# Editing a nanobody against a DUF309 domain-containing protein

Our target is a DUF309 domain-containing protein from a marine metagenome.

Target sequence, possibly one domain of the full protein: MWSEYYLVDRRFIQGLIQLSVSFVHMENGNIKGAKSLLNKSIEKFVEFKGVHRGIDVNNLLDQINRVSDAYENLISGDSFDWKIIPRI

Starting nanobody, numbered sequentially along the chain: QVQLQESGGGLVQTGGSLRLSCKASGRTSDIFLFAWSRQAPGKQREFVASILVIGGPPYYSGSVKGRFTVSRDNAKETVYLQMNDLKPEDSAVYYCAALVIGPSGGRRRLSIYWGRGTQVTVSS

Here is the predicted structure of the unmutated complex.
């Protein structure tokens, strides 16, 4: 019981690190790195259903997908709307 | 707002060690992650290491993994970067960053704050 919860929580924390570092990469101008880490964070969060650590993971995933689309719009020359950055 | 002040940079020989510090002040209770990035002349700023405030393993770029260690002192709102086995390629201005989730109306907003940087120079 405790070991399984611990392993699940580790993957959630890994997802948060990857999401956060994706934004650091984007601030550094490393668009390829930002996209790579964002995708890895998605891989972690899709394993969760509902609320974990007070965060609605389904809603977080929806916001992350909008960030992914915004990263693509930046490449296409569209203005990037930083207001779509996830809120949790 | 959050203010970040780096310190501990300097000149060091190849193979040497240096410890950087980053002191956070202001609305520090909303910080959830600290990160280090660095920028060498003529190059893009690159990620070095990060650590979550709530715990978990530090995360490192491949170029520094095994040589650098990031750690945090909750009581002092300070994050450290221990740099060992330094190479000329590590020469750069090192920047501390704090990722903050804070109030924005009825929702919490993600913000990134950067320090001014500290120079690390590794001589041959």
């Amino acid at each position: 019981m405790w070991s399984e919860y611990y392993l699940v929580d580790r993957r959630f924390i890994q997802g948060l690190i990857q999401l956060s570092v994706s934004f650091v990469h984007m601030e550094n101008g490393n668009i390829k790195g930002a996209k790579s880490l964002l995708n890895k964070s998605i891989e972690k969060f899709v394993e969760f259903k509902g609320v974990h650590r007070g965060i609605d993971v389904n809603n977080l995933l929806d916001q992350i997908n909008r960030v992914s689309d915004a990263y693509e719009n930046l490449i296409s020359g569209d203005s990037f709307d930083w207001k779509i950055i996830p809120r949790i | 707002q959050v203010q970040l002040q780096e310190s501990g940079g300097g000149l060091v020989q190849t193979g040497g060690s240096l410890r950087l510090s980053c002191k956070a002040s202001g609305r520090t209770s909303d910080i959830f992650l600290f990160a280090w990035s660095r920028q060498a002349p003529g190059k893009q700023r690159e990620f070095v290491a990060s650590i979550l405030v709530i715990g978990g393993p530090p995360y490192y770029s491949g170029s520094v993994k095994g040589r650098f260690t990031v750690s945090r002192d909750n009581a002092k709102e300070t994050v450290y970067l221990q740099m060992n086995d330094l190479k000329p390629e590590d020469s750069a201005v090192y920047y501390c960053a704090a990722l903050v989730i804070g109030p924005s109306g009825g929702r919490r907003r993600l913000s990134i704050y950067w320090g001014r940087g500290t120079q690390v120079t590794v001589s041959s």

Every structure and outcome here is computed, so each verdict reflects a predicted interface and none comes from an experiment.

## Ile54→Lys/Arg109→Gly

We begin with Ile54→Lys/Arg109→Gly, which comes out far behind the starting design in the prediction. Originally, the binder's Ile54 in CDR2 grazes target Arg53, and its Arg109 in CDR3 grazes target Arg87. Afterwards, the model cannot place the binder reliably. Lysine may be repelled by Arg53, or glycine may loosen the loop, but we cannot separate the two.

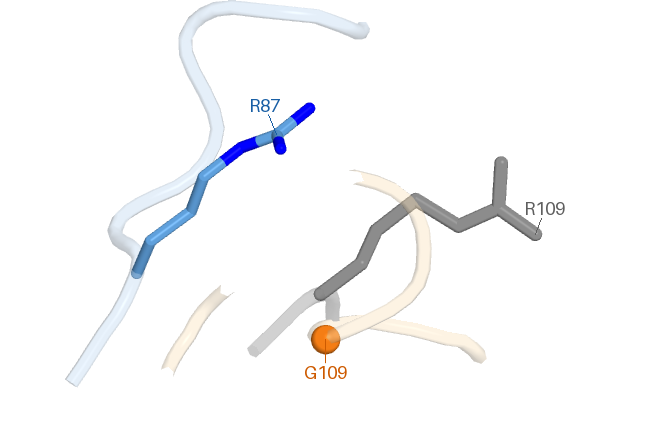
Arg109→Gly near target Arg87, overlaid on the earlier pose, with the old side chain gray, the new one orange and target residues blue. The close-ups each come from a single predicted structure, whose polar contacts are dashed; the description keeps to bonds found in a majority of the models.

## Phe32→Met

With Phe32→Met, in CDR1, the modelled interface deteriorates sharply. The phenylalanine only brushes target Ser20, yet methionine leaves the binder without a dependable pose. That light contact hardly explains the loss. Perhaps the rigid ring helps hold the loop in shape.

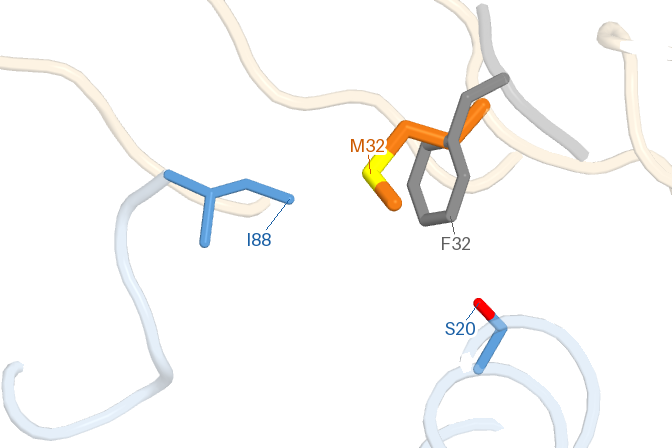
Phe32→Met overlaid on the earlier pose, with target Ser20 and Ile88.

## Leu110→Val

Leu110→Val comes out behind in the prediction. This CDR3 leucine rests against target Phe23 and Ile85, and with valine the docking becomes uncertain. Both side chains are hydrophobic, but valine is shorter and branches next to the backbone, so it may fail to reach that surface.

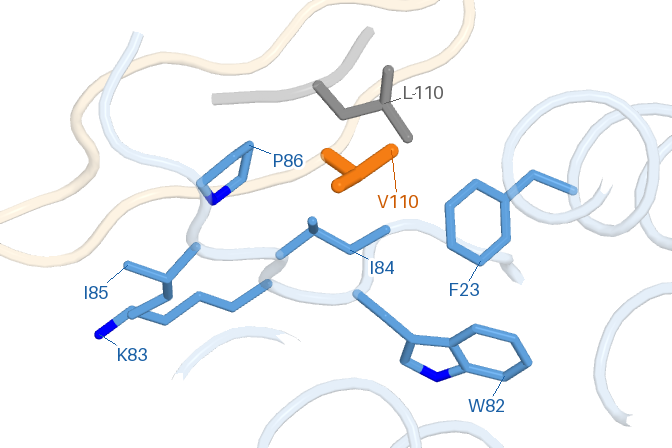
Leu110→Val among target Phe23, Trp82 and Ile85.

## Ala35→Leu/Ile112→Asn

Next is Ala35→Leu/Ile112→Asn, and the modelled interface deteriorates badly. The binder's Ala35, in CDR1, just reaches target Val24, while its Ile112, in CDR3, lies against target Phe23 and Glu27. No trustworthy pose survives the edits. Leucine could crowd a tight spot, and polar asparagine is probably a poor partner for Phe23. Either could be responsible.

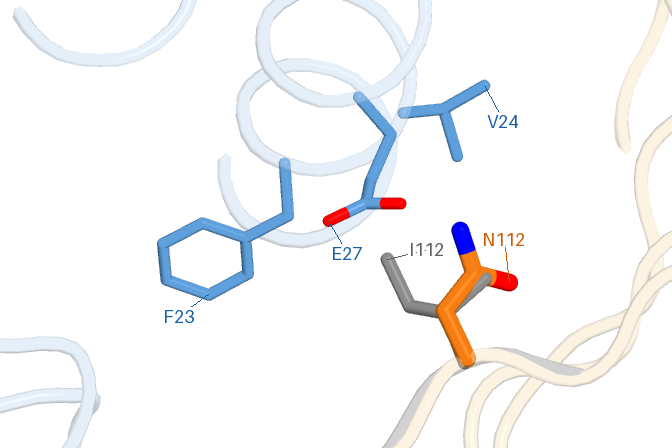
Ile112→Asn overlaid on the earlier pose, with target Phe23, Val24 and Glu27.

## Ser50→Gln/Arg108→Gly

Ser50→Gln/Arg108→Gly falls far behind in the prediction. Before the edits, Ser50 in CDR2 skims target Ile17 and Val21, and Arg108 in CDR3 leans on target Ile88. After them, the binder's placement is unresolved. Glutamine may be too long to fit beside the helix, while glycine removes a contacting side chain altogether.

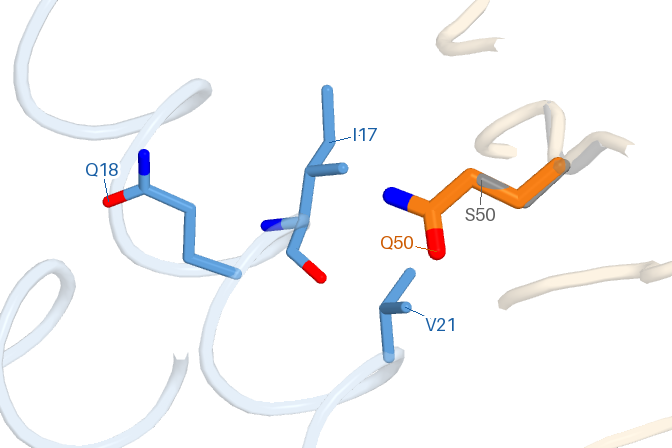
Ser50→Gln overlaid on the earlier pose, with target Ile17, Gln18 and Val21.

## Pro57→Val/Arg107→Ser

Pro57→Val/Arg107→Ser comes out ahead in the prediction. In CDR2, proline only grazes target Ile17, whereas valine settles against both Ile13 and Ile17. In CDR3, Arg107 has a faint contact with target Arg87, and serine has no consistent partner.

Better hydrophobic packing is a plausible reason, and so is removing a positive charge near another. We cannot divide the credit, and both edits go forward in the new running best.

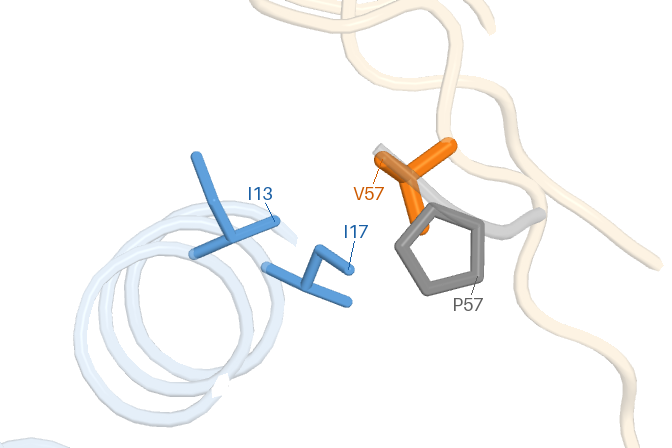
Pro57→Val beside target Ile13 and Ile17, with the old binder overlaid on the new pose.

## Leu33→Ala

With Leu33→Ala, in CDR1, the modelled interface improves greatly. Leucine presses against target Ser20, and alanine scarcely reaches it. But look at what happens elsewhere: binder Phe32 gains contact with target Leu19, binder Ile101 meets target Leu60, and the backbone of binder Leu110 forms a hydrogen bond to target Gln63.

The likely reading is that leucine props the surfaces apart, and a smaller side chain lets the surrounding loops settle. Ala33 joins the running best.

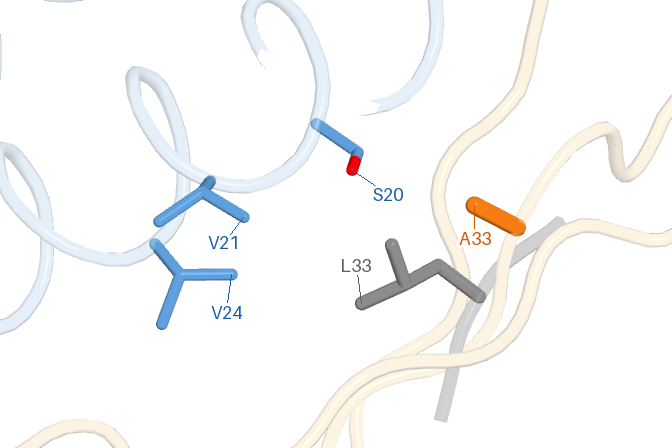
Leu33→Ala facing target Ser20, Val21 and Val24.

## Leu99→Phe/Ser104→Asn

Leu99→Phe/Ser104→Asn, both in CDR3, lands far behind the running best in the prediction. Leu99 sits against target Ser20 and Phe23, while Ser104 has no regular partner. The variant cannot be docked with any certainty. We might suspect that phenylalanine overfills the space beside the helix, though the asparagine is not ruled out.

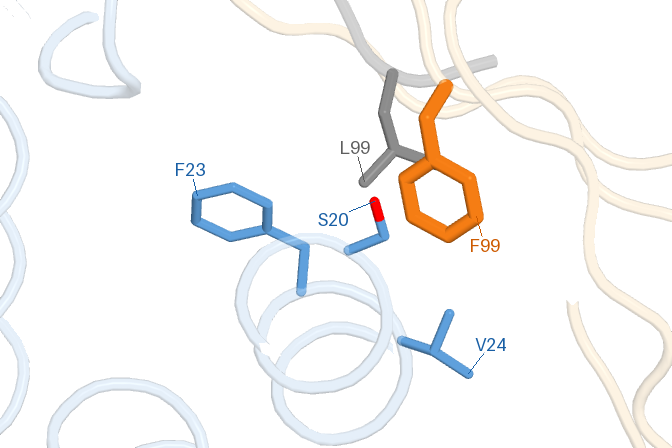
Leu99→Phe with target Ser20, Phe23 and Val24.

## Phe32→His/Arg109→Lys

The modelled interface deteriorates with Phe32→His/Arg109→Lys. By now the binder's Phe32 covers target Leu16, Leu19 and Ser20, and histidine trades these for target Ile55. The binder's Arg109 touches target Ile85 and sits near the like charge of Arg87, while lysine, still positive, lies against Arg87.

Both edits give up hydrophobic partners. Taken with the earlier methionine, this suggests that position 32 prefers a nonpolar ring, although lysine may share the blame here.

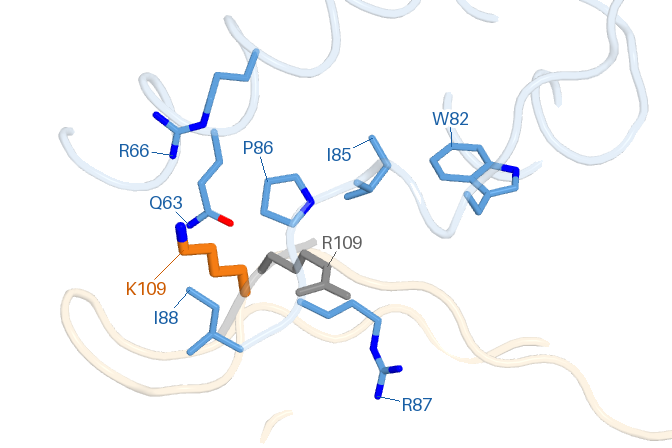
Arg109→Lys near target Ile85, Pro86 and Arg87.

## Gly105→His

Gly105→His leaves the modelled interface about level. Neither residue at this CDR3 position makes lasting contact with the target, which probably explains the tolerance. Binder Leu99 picks up target Val24, without a clear benefit, and the running best keeps its glycine.

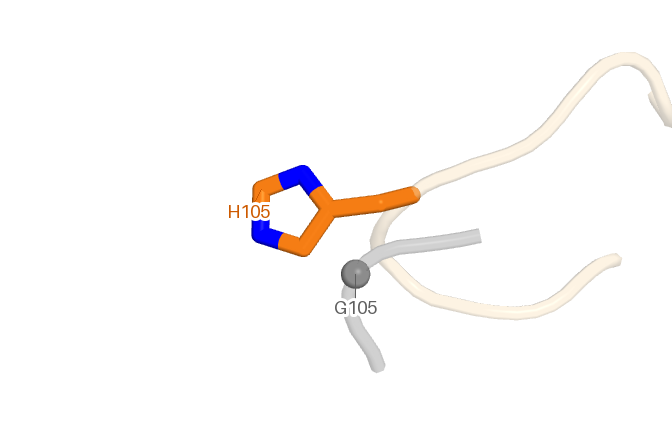
Gly105→His, with no target residue close enough to be drawn.

## Ser104→Phe

For Ser104→Phe, the prediction is essentially a tie. Serine has no stable contact, whereas phenylalanine reaches from CDR3 to the target loop at Gly54, Ile55 and Asp56. So added contact need not mean a better design, and the contacts alone do not tell us why. We keep serine.

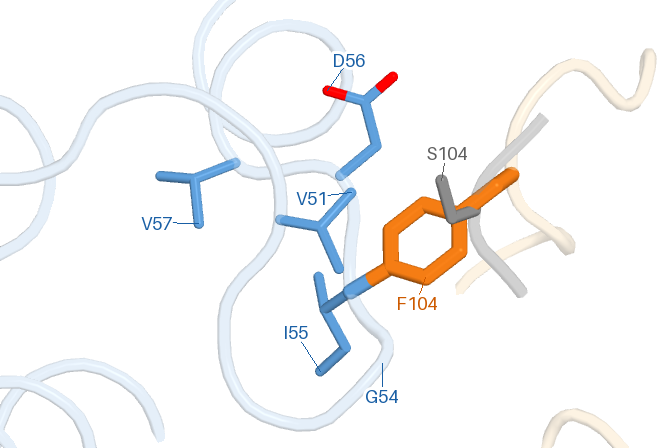
Ser104→Phe beside target Gly54, Ile55 and Asp56.

## Leu52→Met/Gly106→Met

Under Leu52→Met/Gly106→Met, the modelled interface deteriorates severely. Leu52, in CDR2, nestles among target Ile13, Leu16 and Ile17, and Gly106, in CDR3, brushes target Ile88. With the methionines, no convincing pose emerges. A flexible chain may fill the hydrophobic patch less well than branched leucine, or CDR3 may need glycine's backbone freedom.

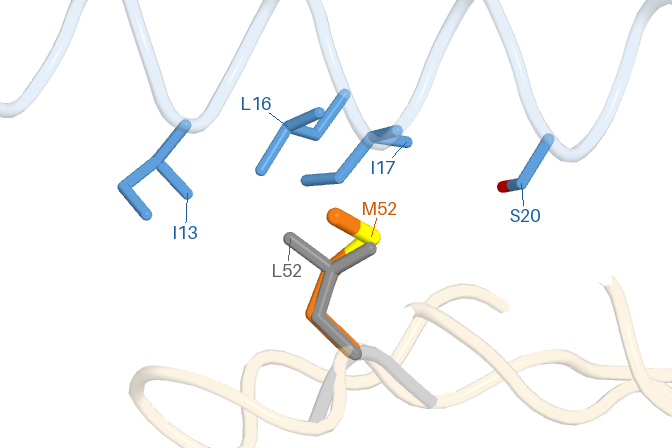
Leu52→Met overlaid on the earlier pose, with target Ile13, Leu16, Ile17 and Ser20.

## Ser50→Thr/Ile101→Val

Ser50→Thr/Ile101→Val draws level with the running best in the prediction. Binder Ser50 only skims target Ser20 and Val21, while threonine forms a hydrogen bond to Ser20. Meanwhile, shortening binder Ile101 weakens its contact with target Leu60, and framework Arg45 loses its hydrogen bond to target Asn28. The gain and losses may cancel, and neither edit is kept.

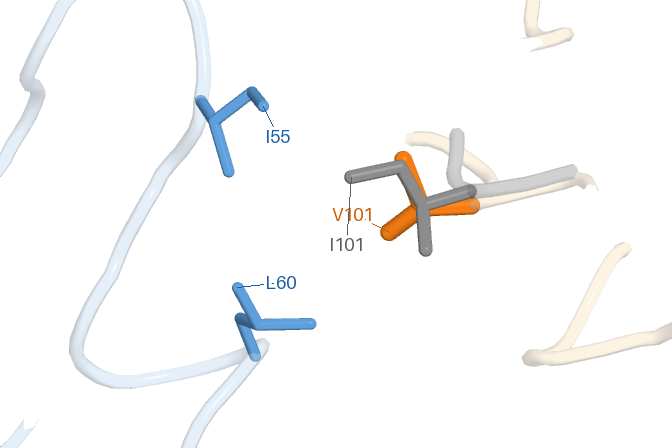
Ile101→Val near target Ile55 and Leu60.

## Ile101→Val/Arg109→Leu

Ile101→Val/Arg109→Leu comes out behind in the prediction. The binder's residue 101 shifts from target Leu60 to Ile55, and its residue 109 moves from target Ile85 to Gln63. Binder Leu110 also gains target Leu19.

Leucine removes the like charge near target Arg87, but that is not enough to carry this pair. Valine was tolerated in the previous design, which casts some suspicion on Leu109, although Thr50 may have been compensating there.

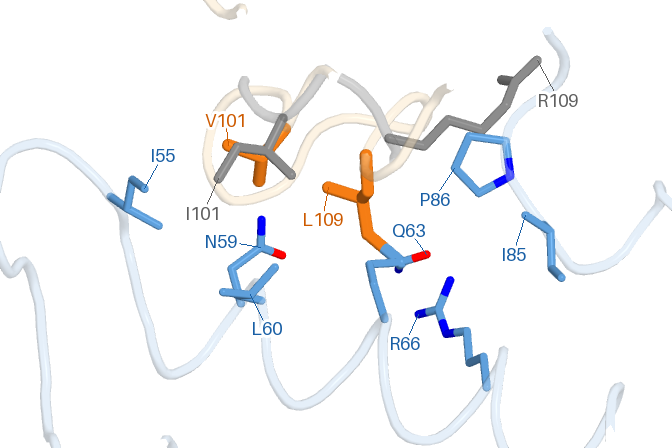
Ile101→Val/Arg109→Leu with target Ile55, Leu60, Gln63 and Ile85.

## Val57→Gly/Ile112→Leu

With Val57→Gly/Ile112→Leu, the design drops far behind in the prediction. Binder Val57 lies against target Ile13, and glycine retains only a light touch on Ile17. Binder Ile112 spans target Phe23, Val24, Glu27 and Trp82, whereas leucine keeps Val24 and Glu27 but loses the aromatic residues.

Hydrophobic contact thins at both sites, which probably accounts for the decline. Notice that even an isomer of isoleucine need not reach the same partners.

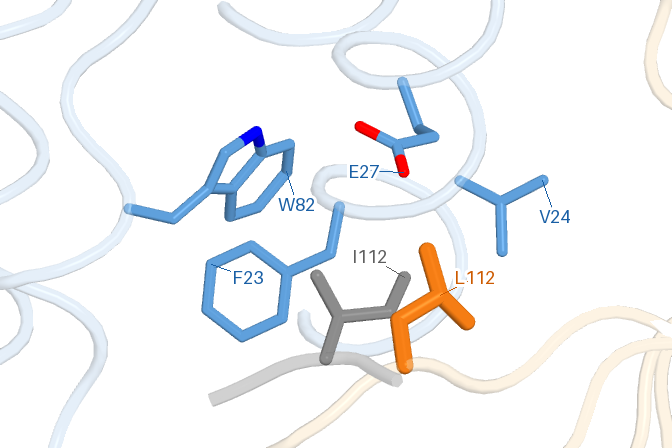
Ile112→Leu with target Phe23, Val24, Glu27 and Trp82.

## Tyr59→Trp

Tyr59→Trp makes no appreciable difference to the modelled interface. This CDR2 tyrosine lies across target Ile17 and Val21, while tryptophan holds on to Ile17 alone. Either aromatic side chain seems acceptable, but the larger brings no advantage, so tyrosine stays.

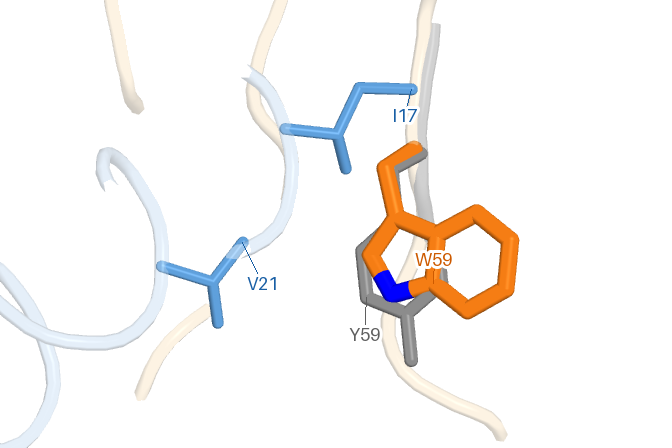
Tyr59→Trp against target Ile17 and Val21.

## Leu99→Ile/Arg108→Tyr

The modelled interface improves with Leu99→Ile/Arg108→Tyr. At binder position 99, isoleucine keeps leucine's partners, target Ser20 and Phe23. At position 108, arginine only grazes target Gln63 and Arg87, but tyrosine lies along Ile55, Asp56, Asn59 and Leu60 and forms a hydrogen bond to the Asp56 backbone. The backbone of binder Gly106 gains a hydrogen bond to target Asn59, while that of Leu110 loses its bond to Gln63.

The contacts point toward tyrosine, whose ring and hydroxyl suit a partly nonpolar, partly polar surface, but Ile99 may contribute too. Both enter the running best.

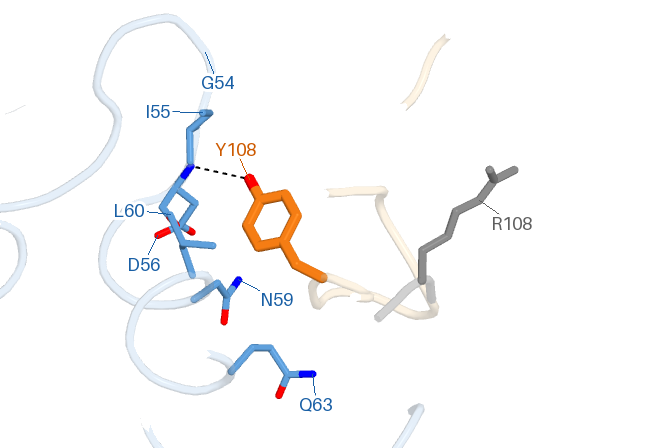
Arg108→Tyr with target Ile55, Asp56, Asn59 and Leu60, with the old binder overlaid on the new pose.

## Tyr108→Leu

Tyr108→Leu comes out behind in the prediction. Leucine touches target Leu60 and Gln63, but gives up Ile55, Asp56 and Asn59, along with the hydrogen bond. Binder Ile112 also loses target Phe23, and new contacts from framework Gln44 to target Asn28 and Gly29 do not make up the difference.

This single edit shows that tyrosine is preferred to leucine here, probably for its flat ring and hydrogen bonding. Tyr108 stays.

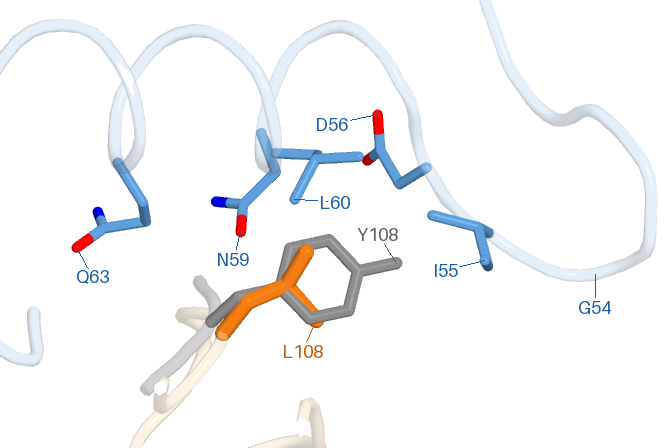
Tyr108→Leu with target Ile55, Asp56, Asn59, Leu60 and Gln63.

## What this target wants from a binder

The best design overall carries Leu33→Ala/Pro57→Val/Leu99→Ile/Arg107→Ser/Arg108→Tyr. It comes out far ahead of the start in the prediction, with a confidently modelled interface.

Final sequence: QVQLQESGGGLVQTGGSLRLSCKASGRTSDIFAFAWSRQAPGKQREFVASILVIGGVPYYSGSVKGRFTVSRDNAKETVYLQMNDLKPEDSAVYYCAAIVIGPSGGSYRLSIYWGRGTQVTVSS

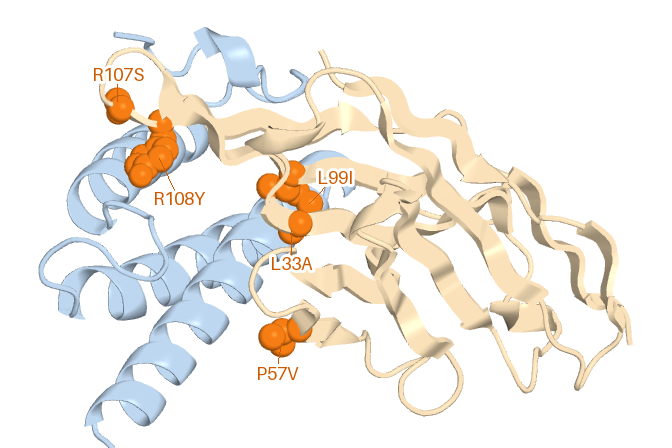
The final complex, with the target pale blue, the binder pale orange and the side chains that differ from the start as orange spheres.

The predictions favor close hydrophobic coverage of the target's helical face from Ile13 to Val24. The binder's Leu52 and Val57 offer branched side chains at the Ile13 end, and its Phe32, Phe47 and Tyr59 lay aromatic rings along the helix. In CDR3, Ile99, Leu110 and Ile112 gather around target Phe23, with Ile112 also reaching Trp82. Opposite target Ser20, binder position 33 does best small: alanine there gives the clearest gain from a single edit.

At target Ile55 to Leu60, the predictions favor tyrosine at binder position 108, combining packing with a hydrogen bond to the Asp56 backbone, while binder Ile101 adds contact with Leu60. The polar edge at target Glu27, Asn28 and Gly29 takes hydrogen bonds from framework Ser37, Gln44, Arg45 and Trp114, although no edit tests those positions.

On the same computed evidence, avoid leucine at binder positions 33 and 108, methionine at 32 and valine at 110. Be cautious about bulk at 35, 50 and 99, and about replacing Leu52, Val57, Arg109 or Ile112, remembering that those warnings come from paired edits. Larger side chains at 59, 104 and 105 are tolerated but bring no predicted gain.